Client: The target is a thiol-disulfide isomerase/thioredoxin from Chitinivorax. The site is mostly loops, with some helix and a little strand.

Target sequence: MSVSRWCVLPLLCLSPWAMAYQVGDTVDARWLSRLQVSNQQTVVVDFFAAWCESCRHEMPLLSRLYQRLGPQRMALVGVDVDDDPQLAKRFQADMKAKGALSFPVVDDPQQDIISAFKPIGMPALYIIKAGKVVKVLTGAMPNVDKVVEQALEAKP

Starting minibinder: EIYLFLPKNPADFVQFAKLQLKRLAKEGNAKAAKIDMEELDAKAKTKDEILEFLRKHGIEYRLIDPQ

Co-folded model of the target and the binder:
């Protein structure tokens, strides 16, 4: 007399979602709409804040890359996650005046976009092709422009 | 339960940890919801201070080594 109802699948207890978007995930159309981009574009999303010194060092590299490639090769969109709109406005104006911000920015003062992506650190950069995440870059890197360009050239 | 990437800049680490705490509170984490953010800003200005603050409040974290 044995009852074999105990097919326990312990693998279902693992949560792969410590980061909401990982390589291979499809980005929800709601967030593409908020970012003013589409699943027909190659999208690069760059999360930054005024407090983020490492972000400030990467932004001129990304700006120069964006100016060289153009939006058809790379729809680069910055996401300003500062929760103070006046701070965000002043920071972005300062970076533009320095020639360090040449790409479009979407403000995320309620931190809804960043909370959907759930990066594990900042700066955080996501490369999205055909609506799917193909690369995630976390933390500052001195050659971020070369890494991004290489990822744009890689086959999906 | 927050993941914290170890950055070169300690001030960025502290600010990102605060952002993660705000997210946890918004998502209904009871321990994060009890944190007074003004107290946090006053007491946790370095990496070690923010980590100690997290431990004292029972916030689990994982450090991610970039290498």

How do they meet?

Consultant: Structures and outcomes here are computed rather than measured, with each effect drawn from a comparison of predicted interfaces. On the binder's first helix, Asp12 hydrogen-bonds to target Glu53 and Ser54, Gln15 rests on target Trp51, Phe16 covers target Ile120 through Met122, and Leu19 meets target Ile114. Binder Lys22, Lys26 and Glu27 form salt bridges with target Asp83, Asp112 and Lys118, respectively. From the binder's strands, Tyr3, Phe5 and Ile64 gather around target Ile120.

Client: Call the best design so far the template. What does Tyr3His/Glu52Ala do to it?

Consultant: The predicted effect is positive, and this variant becomes the template. Binder His3 lies against target Ile120 as tyrosine did, while position 52, in the binder's fourth helix, has no stable contact either way. The contacts leave the gain unexplained.

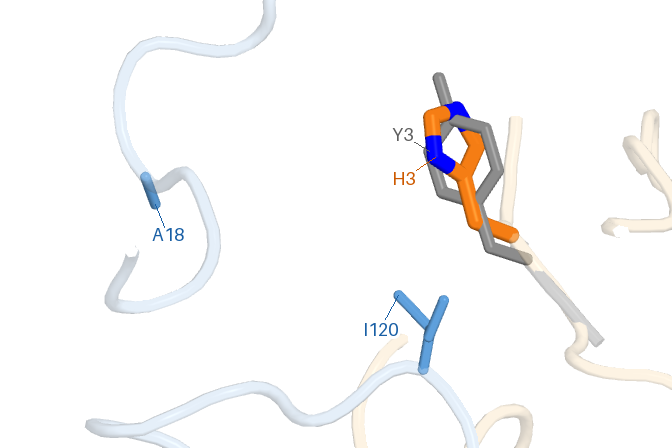
Tyr3His near target Ala18 and Ile120, with the old side chain gray, the new one orange and target residues blue. Here and below, any dashes link polar atoms that lie close in one sampled model; the text follows the consensus of the predictions, so the two can differ.

Client: What about Asp12Gly/Gln15Ile/Glu27Phe?

Consultant: The predicted effect is strongly negative, with no reliable placement of the binder. Glycine removes the carboxylate that bonds to target Glu53 and Ser54, isoleucine changes the surface facing target Trp51, and phenylalanine cannot form a salt bridge with target Lys118. Any of these could contribute.

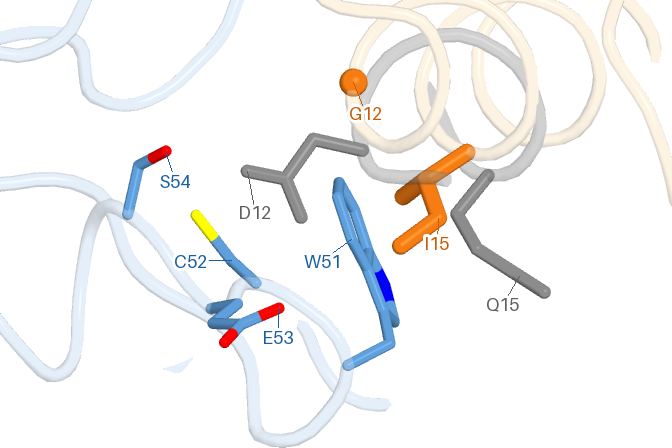
Asp12Gly/Gln15Ile laid onto the template's pose, beside target Trp51 through Ser54.

Client: And Phe5Val/Phe16Tyr/Lys22Arg/Ile50Ala?

Consultant: This has a large negative predicted effect. Binder Val5 loses the backbone hydrogen bond to target Ile120 and the packing against target Thr138 and Gly139. Binder Tyr16 gains backbone partners on that same Ile120 loop and Arg22 keeps its salt bridge, but binder His3 and Asp12 lose contacts. Accommodating the added hydroxyl may shift the binder.

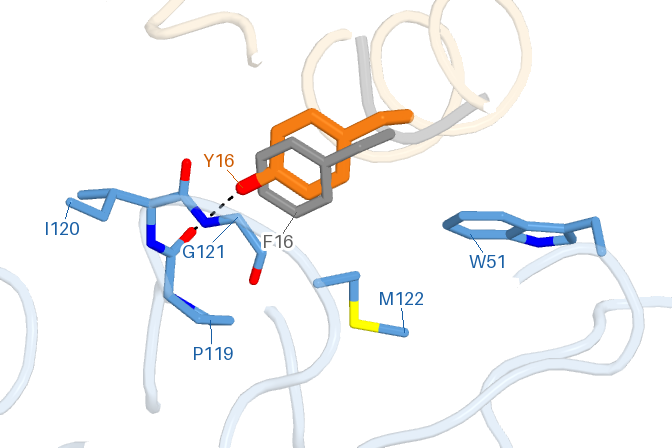
Phe16Tyr with target Trp51 and Pro119 through Met122.

Client: How does Leu4Phe/Phe5Tyr/Glu27Asn fare?

Consultant: Its predicted effect is negative. Binder Tyr5 keeps the backbone bond but leaves target Gly139, and neutral Asn27 gives up the salt bridge to target Lys118. Binder position 4 still only grazes the target, while Leu19 loses target Ile114 and Ile64 loses target Ile120.

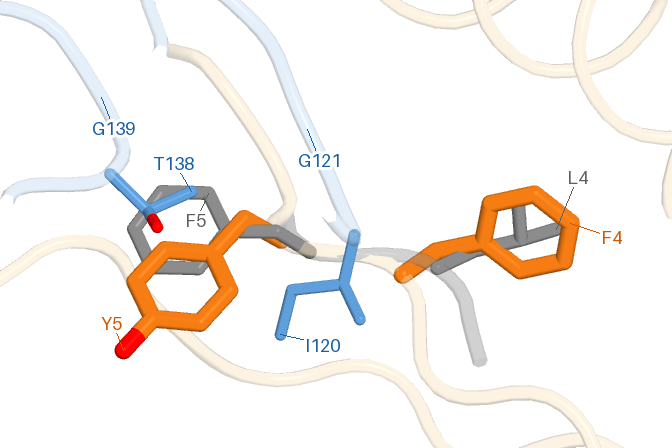
Phe5Tyr/Leu4Phe near target Ile120, Gly121, Thr138 and Gly139.

Client: What happens with Phe16Val/Arg23Asp/Lys26His/Glu27Asp?

Consultant: The effect is predicted to be strongly negative, and no dependable pose emerges. Asp23 removes a positive binder charge near target Lys118, which might seem helpful. However, valine probably cannot cover the surface under binder Phe16, and the mutations at 26 and 27 put salt bridges at risk.

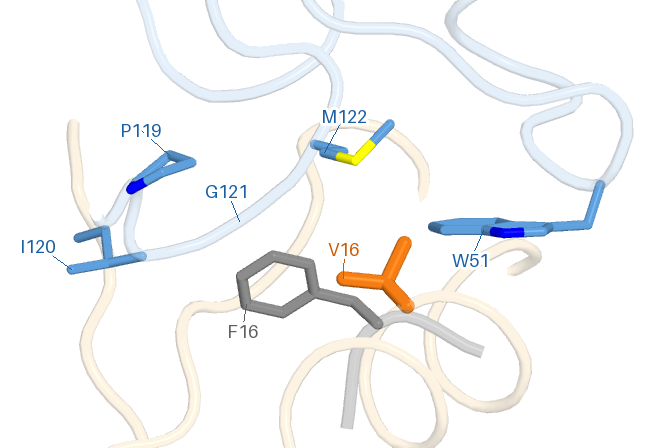
Phe16Val laid onto the template's pose, with target Trp51 and Pro119 through Met122.

Client: Asp12Glu/Phe16Leu/Leu19Gln?

Consultant: The prediction is a large negative effect. The binder sits differently, and none of the mutated residues holds a contact. Glutamate keeps the charge but adds length, leucine lacks the flat ring, and glutamine brings polarity where leucine met hydrophobic target Val81 and Ile114. Shape may matter as much as chemical class.

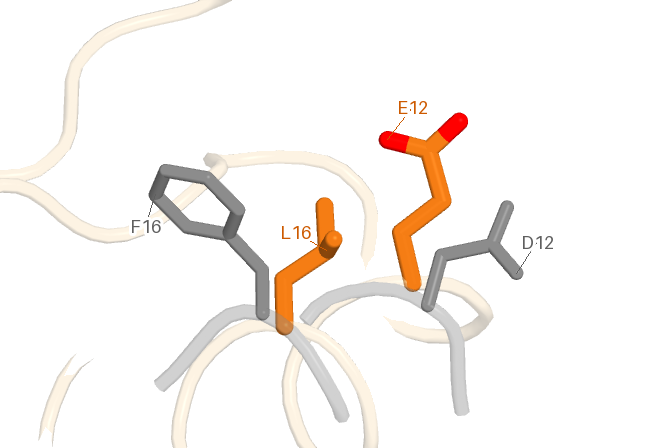
Phe16Leu/Asp12Glu, with the old binder laid onto the new pose and no target residue near enough to draw.

Client: What of Phe5Tyr/Asp12Gln/Lys26Arg/Ile64Phe?

Consultant: Strongly negative, by prediction. Binder Tyr5 comes away from the target. Gln12 still bonds to target Ser54 but loses aspartate's backbone partners, and Arg26 exchanges its contacts, including the salt bridge, for bonds to target Gln111 and Ser115. Binder Phe64 stays on target Ile120, where its bulk could crowd the neighboring strand.

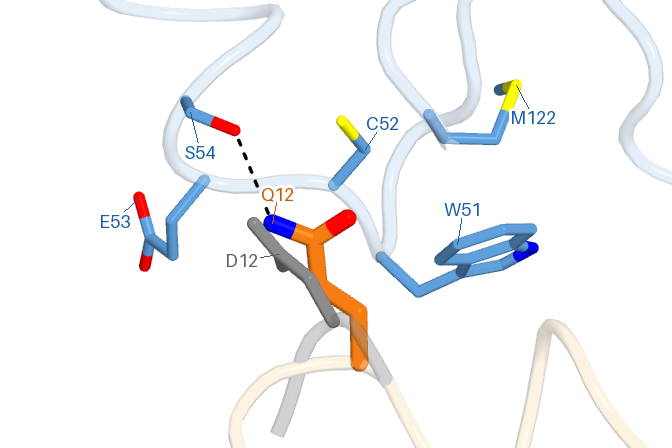
Asp12Gln with target Trp51 through Ser54 and Met122.

Client: How about Gln15Ser/Ile64Ala?

Consultant: That pair has a strongly negative predicted effect. Binder Ser15 still touches target Trp51, but Ala64 no longer reaches target Ile120. Binder Phe5, though unchanged, loses its backbone bond and its contacts with target Thr138 and Gly139, suggesting that Ile64 helps position the strands.

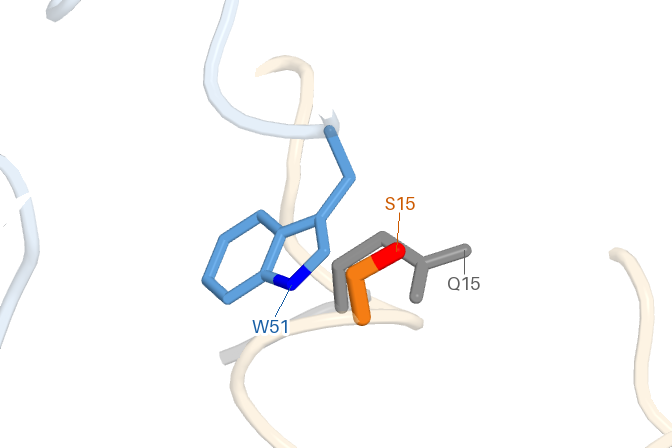
Gln15Ser beside target Trp51.

Client: And Leu4Val/Glu27Ser?

Consultant: A large negative effect is predicted. Serine is short and uncharged, so the salt bridge to target Lys118 disappears. Binder position 4 loses its faint contact with target Ile120, and binder His3 also leaves that residue. Either mutation could be responsible.

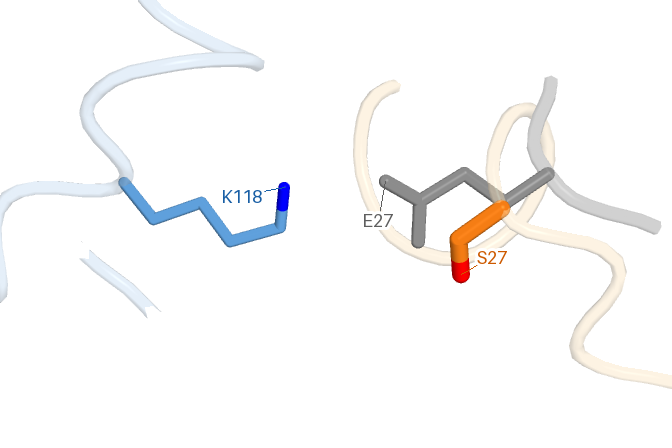
Glu27Ser beside target Lys118.

Client: What does Phe16Thr/Arg23Ser do?

Consultant: Its predicted effect is strongly negative, leaving the binder's position uncertain. Small polar side chains replace both the ring over target Ile120 through Met122 and the long arginine against target Ser115 and Lys118. The helix plausibly loses too much packing surface.

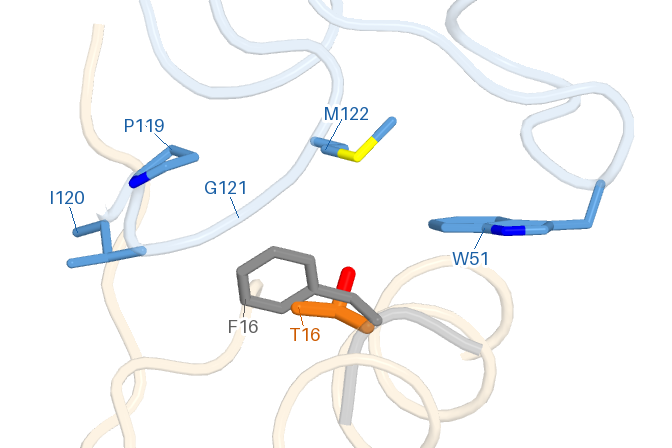
Phe16Thr laid onto the template's pose, near target Trp51 and Pro119 through Met122.

Client: Pro7Ser/Ala11Ser/Gln20Ala?

Consultant: Here the predicted effect is positive, and all three mutations enter the template. Binder Ser7 has no stable contact, Ser11 brushes target Glu53, and Ala20 drops a marginal contact with target Pro119. Unchanged binder Asn9 now meets target Glu53, so the loop before the helix may settle more favorably.

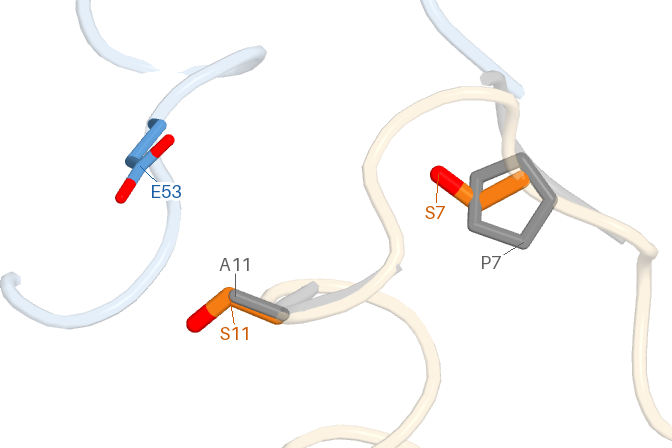
Ala11Ser/Pro7Ser with target Glu53.

Client: What comes of Ser11Asn/Asp12Phe?

Consultant: A strongly negative predicted effect, without a trustworthy pose. Binder Asp12 bonds to the backbone of target Glu53 and Ser54 at the start of a helix, where exposed amide groups typically welcome a carboxylate. Phenylalanine adds bulk and cannot make those bonds.

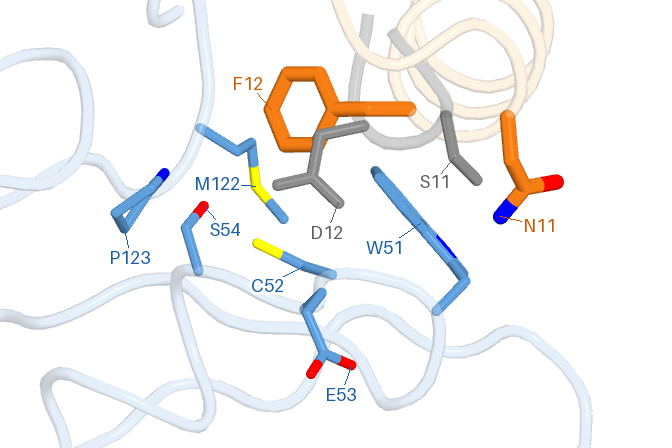
Asp12Phe/Ser11Asn near target Trp51 through Ser54, Met122 and Pro123.

Client: And Asp12Leu/Leu19Phe/Glu27Lys?

Consultant: The predicted effect is again strongly negative, and the binder cannot be placed with confidence. Leucine resembles aspartate in outline but lacks its hydrogen bonding. Phenylalanine may crowd target Gln111 and Ile114, while lysine would turn attraction to target Lys118 into repulsion.

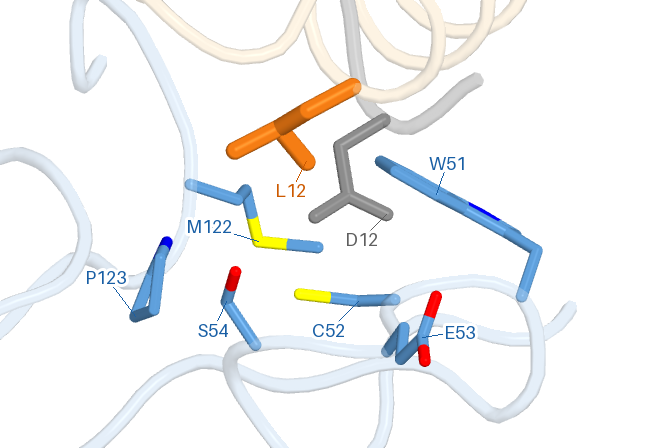
Asp12Leu with target Trp51 through Ser54, Met122 and Pro123.

Client: How does Ile2Leu/Pro10Gly/Gln15Arg/Lys26Arg compare?

Consultant: Its predicted effect is positive, making it the new template. Binder Arg26 bonds to target Ser115 instead of the target Gln110 backbone. Arg15 keeps the contact with target Trp51, whose aromatic ring can suit a cation, although binder Phe16 leaves that ring. Binder Leu2 and Gly10 hold no contacts. No single mutation can take the credit.

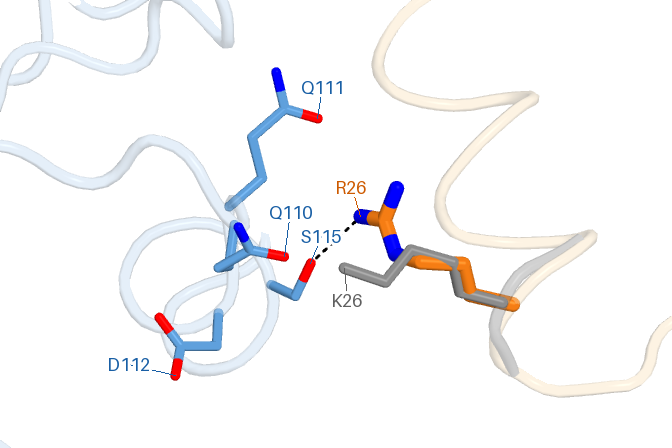
Lys26Arg with target Gln110, Gln111, Asp112 and Ser115.

Client: What about Leu40Tyr/Glu60Lys?

Consultant: The prediction shows a negative effect. These positions, in the binder's third helix and a later loop, have no lasting target contact before or after, so the contacts offer no explanation.

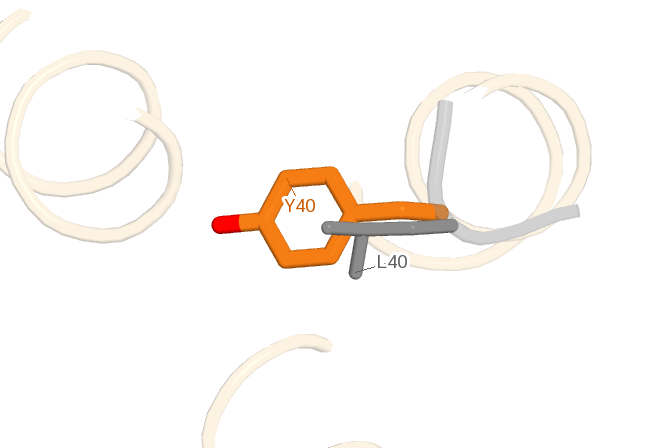
Leu40Tyr, with no target residue close enough to draw.

Client: Phe16Tyr/Arg23Tyr?

Consultant: Together they have a large negative predicted effect. Binder Tyr16 adds a bond to the target Pro119 backbone and touches target Trp51. Tyr23 trades target Lys118 for Ile114, removing a like-charge pairing, and binder Arg26 gains a salt bridge to target Asp112. These apparent gains do not explain the result, though burying a hydroxyl may cost more than its bond returns.

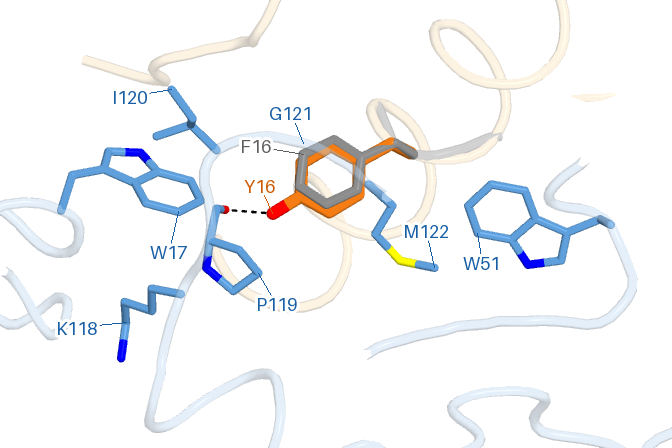
Phe16Tyr with target Trp51 and Lys118 through Met122.

Client: And Asp12Ile/Phe16Leu/Arg23Trp/Arg26His?

Consultant: The predicted effect is strongly negative, with no reliable arrangement of the pair. Isoleucine cannot reproduce the bonds to target Glu53 and Ser54, and leucine lacks the ring that covers target Gly121. Tryptophan and histidine may also disturb the contacts around target Ser115.

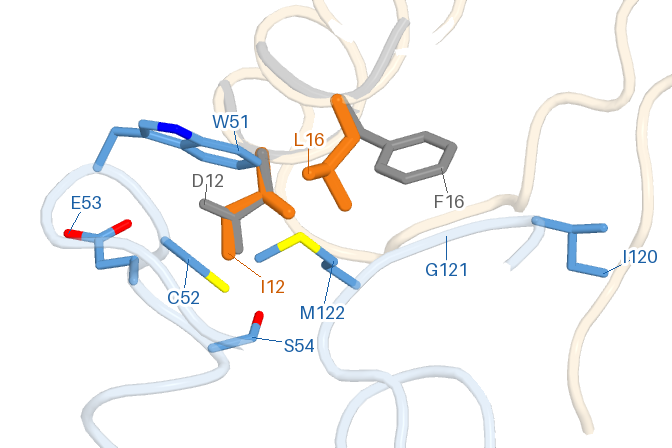
Phe16Leu/Asp12Ile laid onto the template's pose, with target Trp51 through Ser54 and Ile120 through Met122.

Client: Which design is best overall?

Consultant: The template carrying Ile2Leu/Tyr3His/Pro7Ser/Pro10Gly/Ala11Ser/Gln15Arg/Gln20Ala/Lys26Arg/Glu52Ala. Relative to the start, the predicted effect is strongly positive, and the interface is modelled with confidence.

Its sequence: ELHLFLSKNGSDFVRFAKLALKRLAREGNAKAAKIDMEELDAKAKTKDEILAFLRKHGIEYRLIDPQ

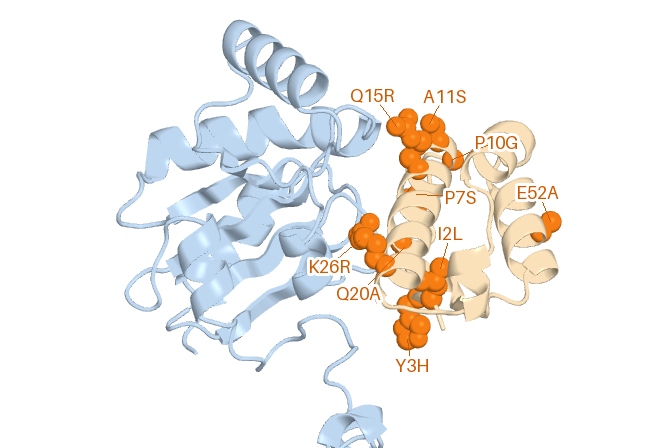
The whole final complex, with the target pale blue, the binder pale orange and side chains that differ from the start as orange spheres.

Client: So what does this target want from a binder?

Consultant: Mutations always come in groups here, so individual preferences are inferences. The predictions favor a short carboxylate at binder position 12 for target Glu53 and Ser54, and phenylalanine at 16 for target Ile120 through Met122. On the binder's strands, they favor Phe5, with its backbone bond, and Ile64 around target Ile120.

Along the binder's helix, they favor aliphatic Leu19 against target Val81 and Ile114, a positive charge at 22 for target Asp83, and Arg23 with Glu27 beside target Lys118. Arginine fits at binder positions 15 and 26, facing target Trp51 and Ser115.

They argue against replacing binder Asp12 or Glu27, and against shrinking either interface phenylalanine or turning it into tyrosine, even when new hydrogen bonds appear. Every predicted gain keeps that core and changes the residues around it.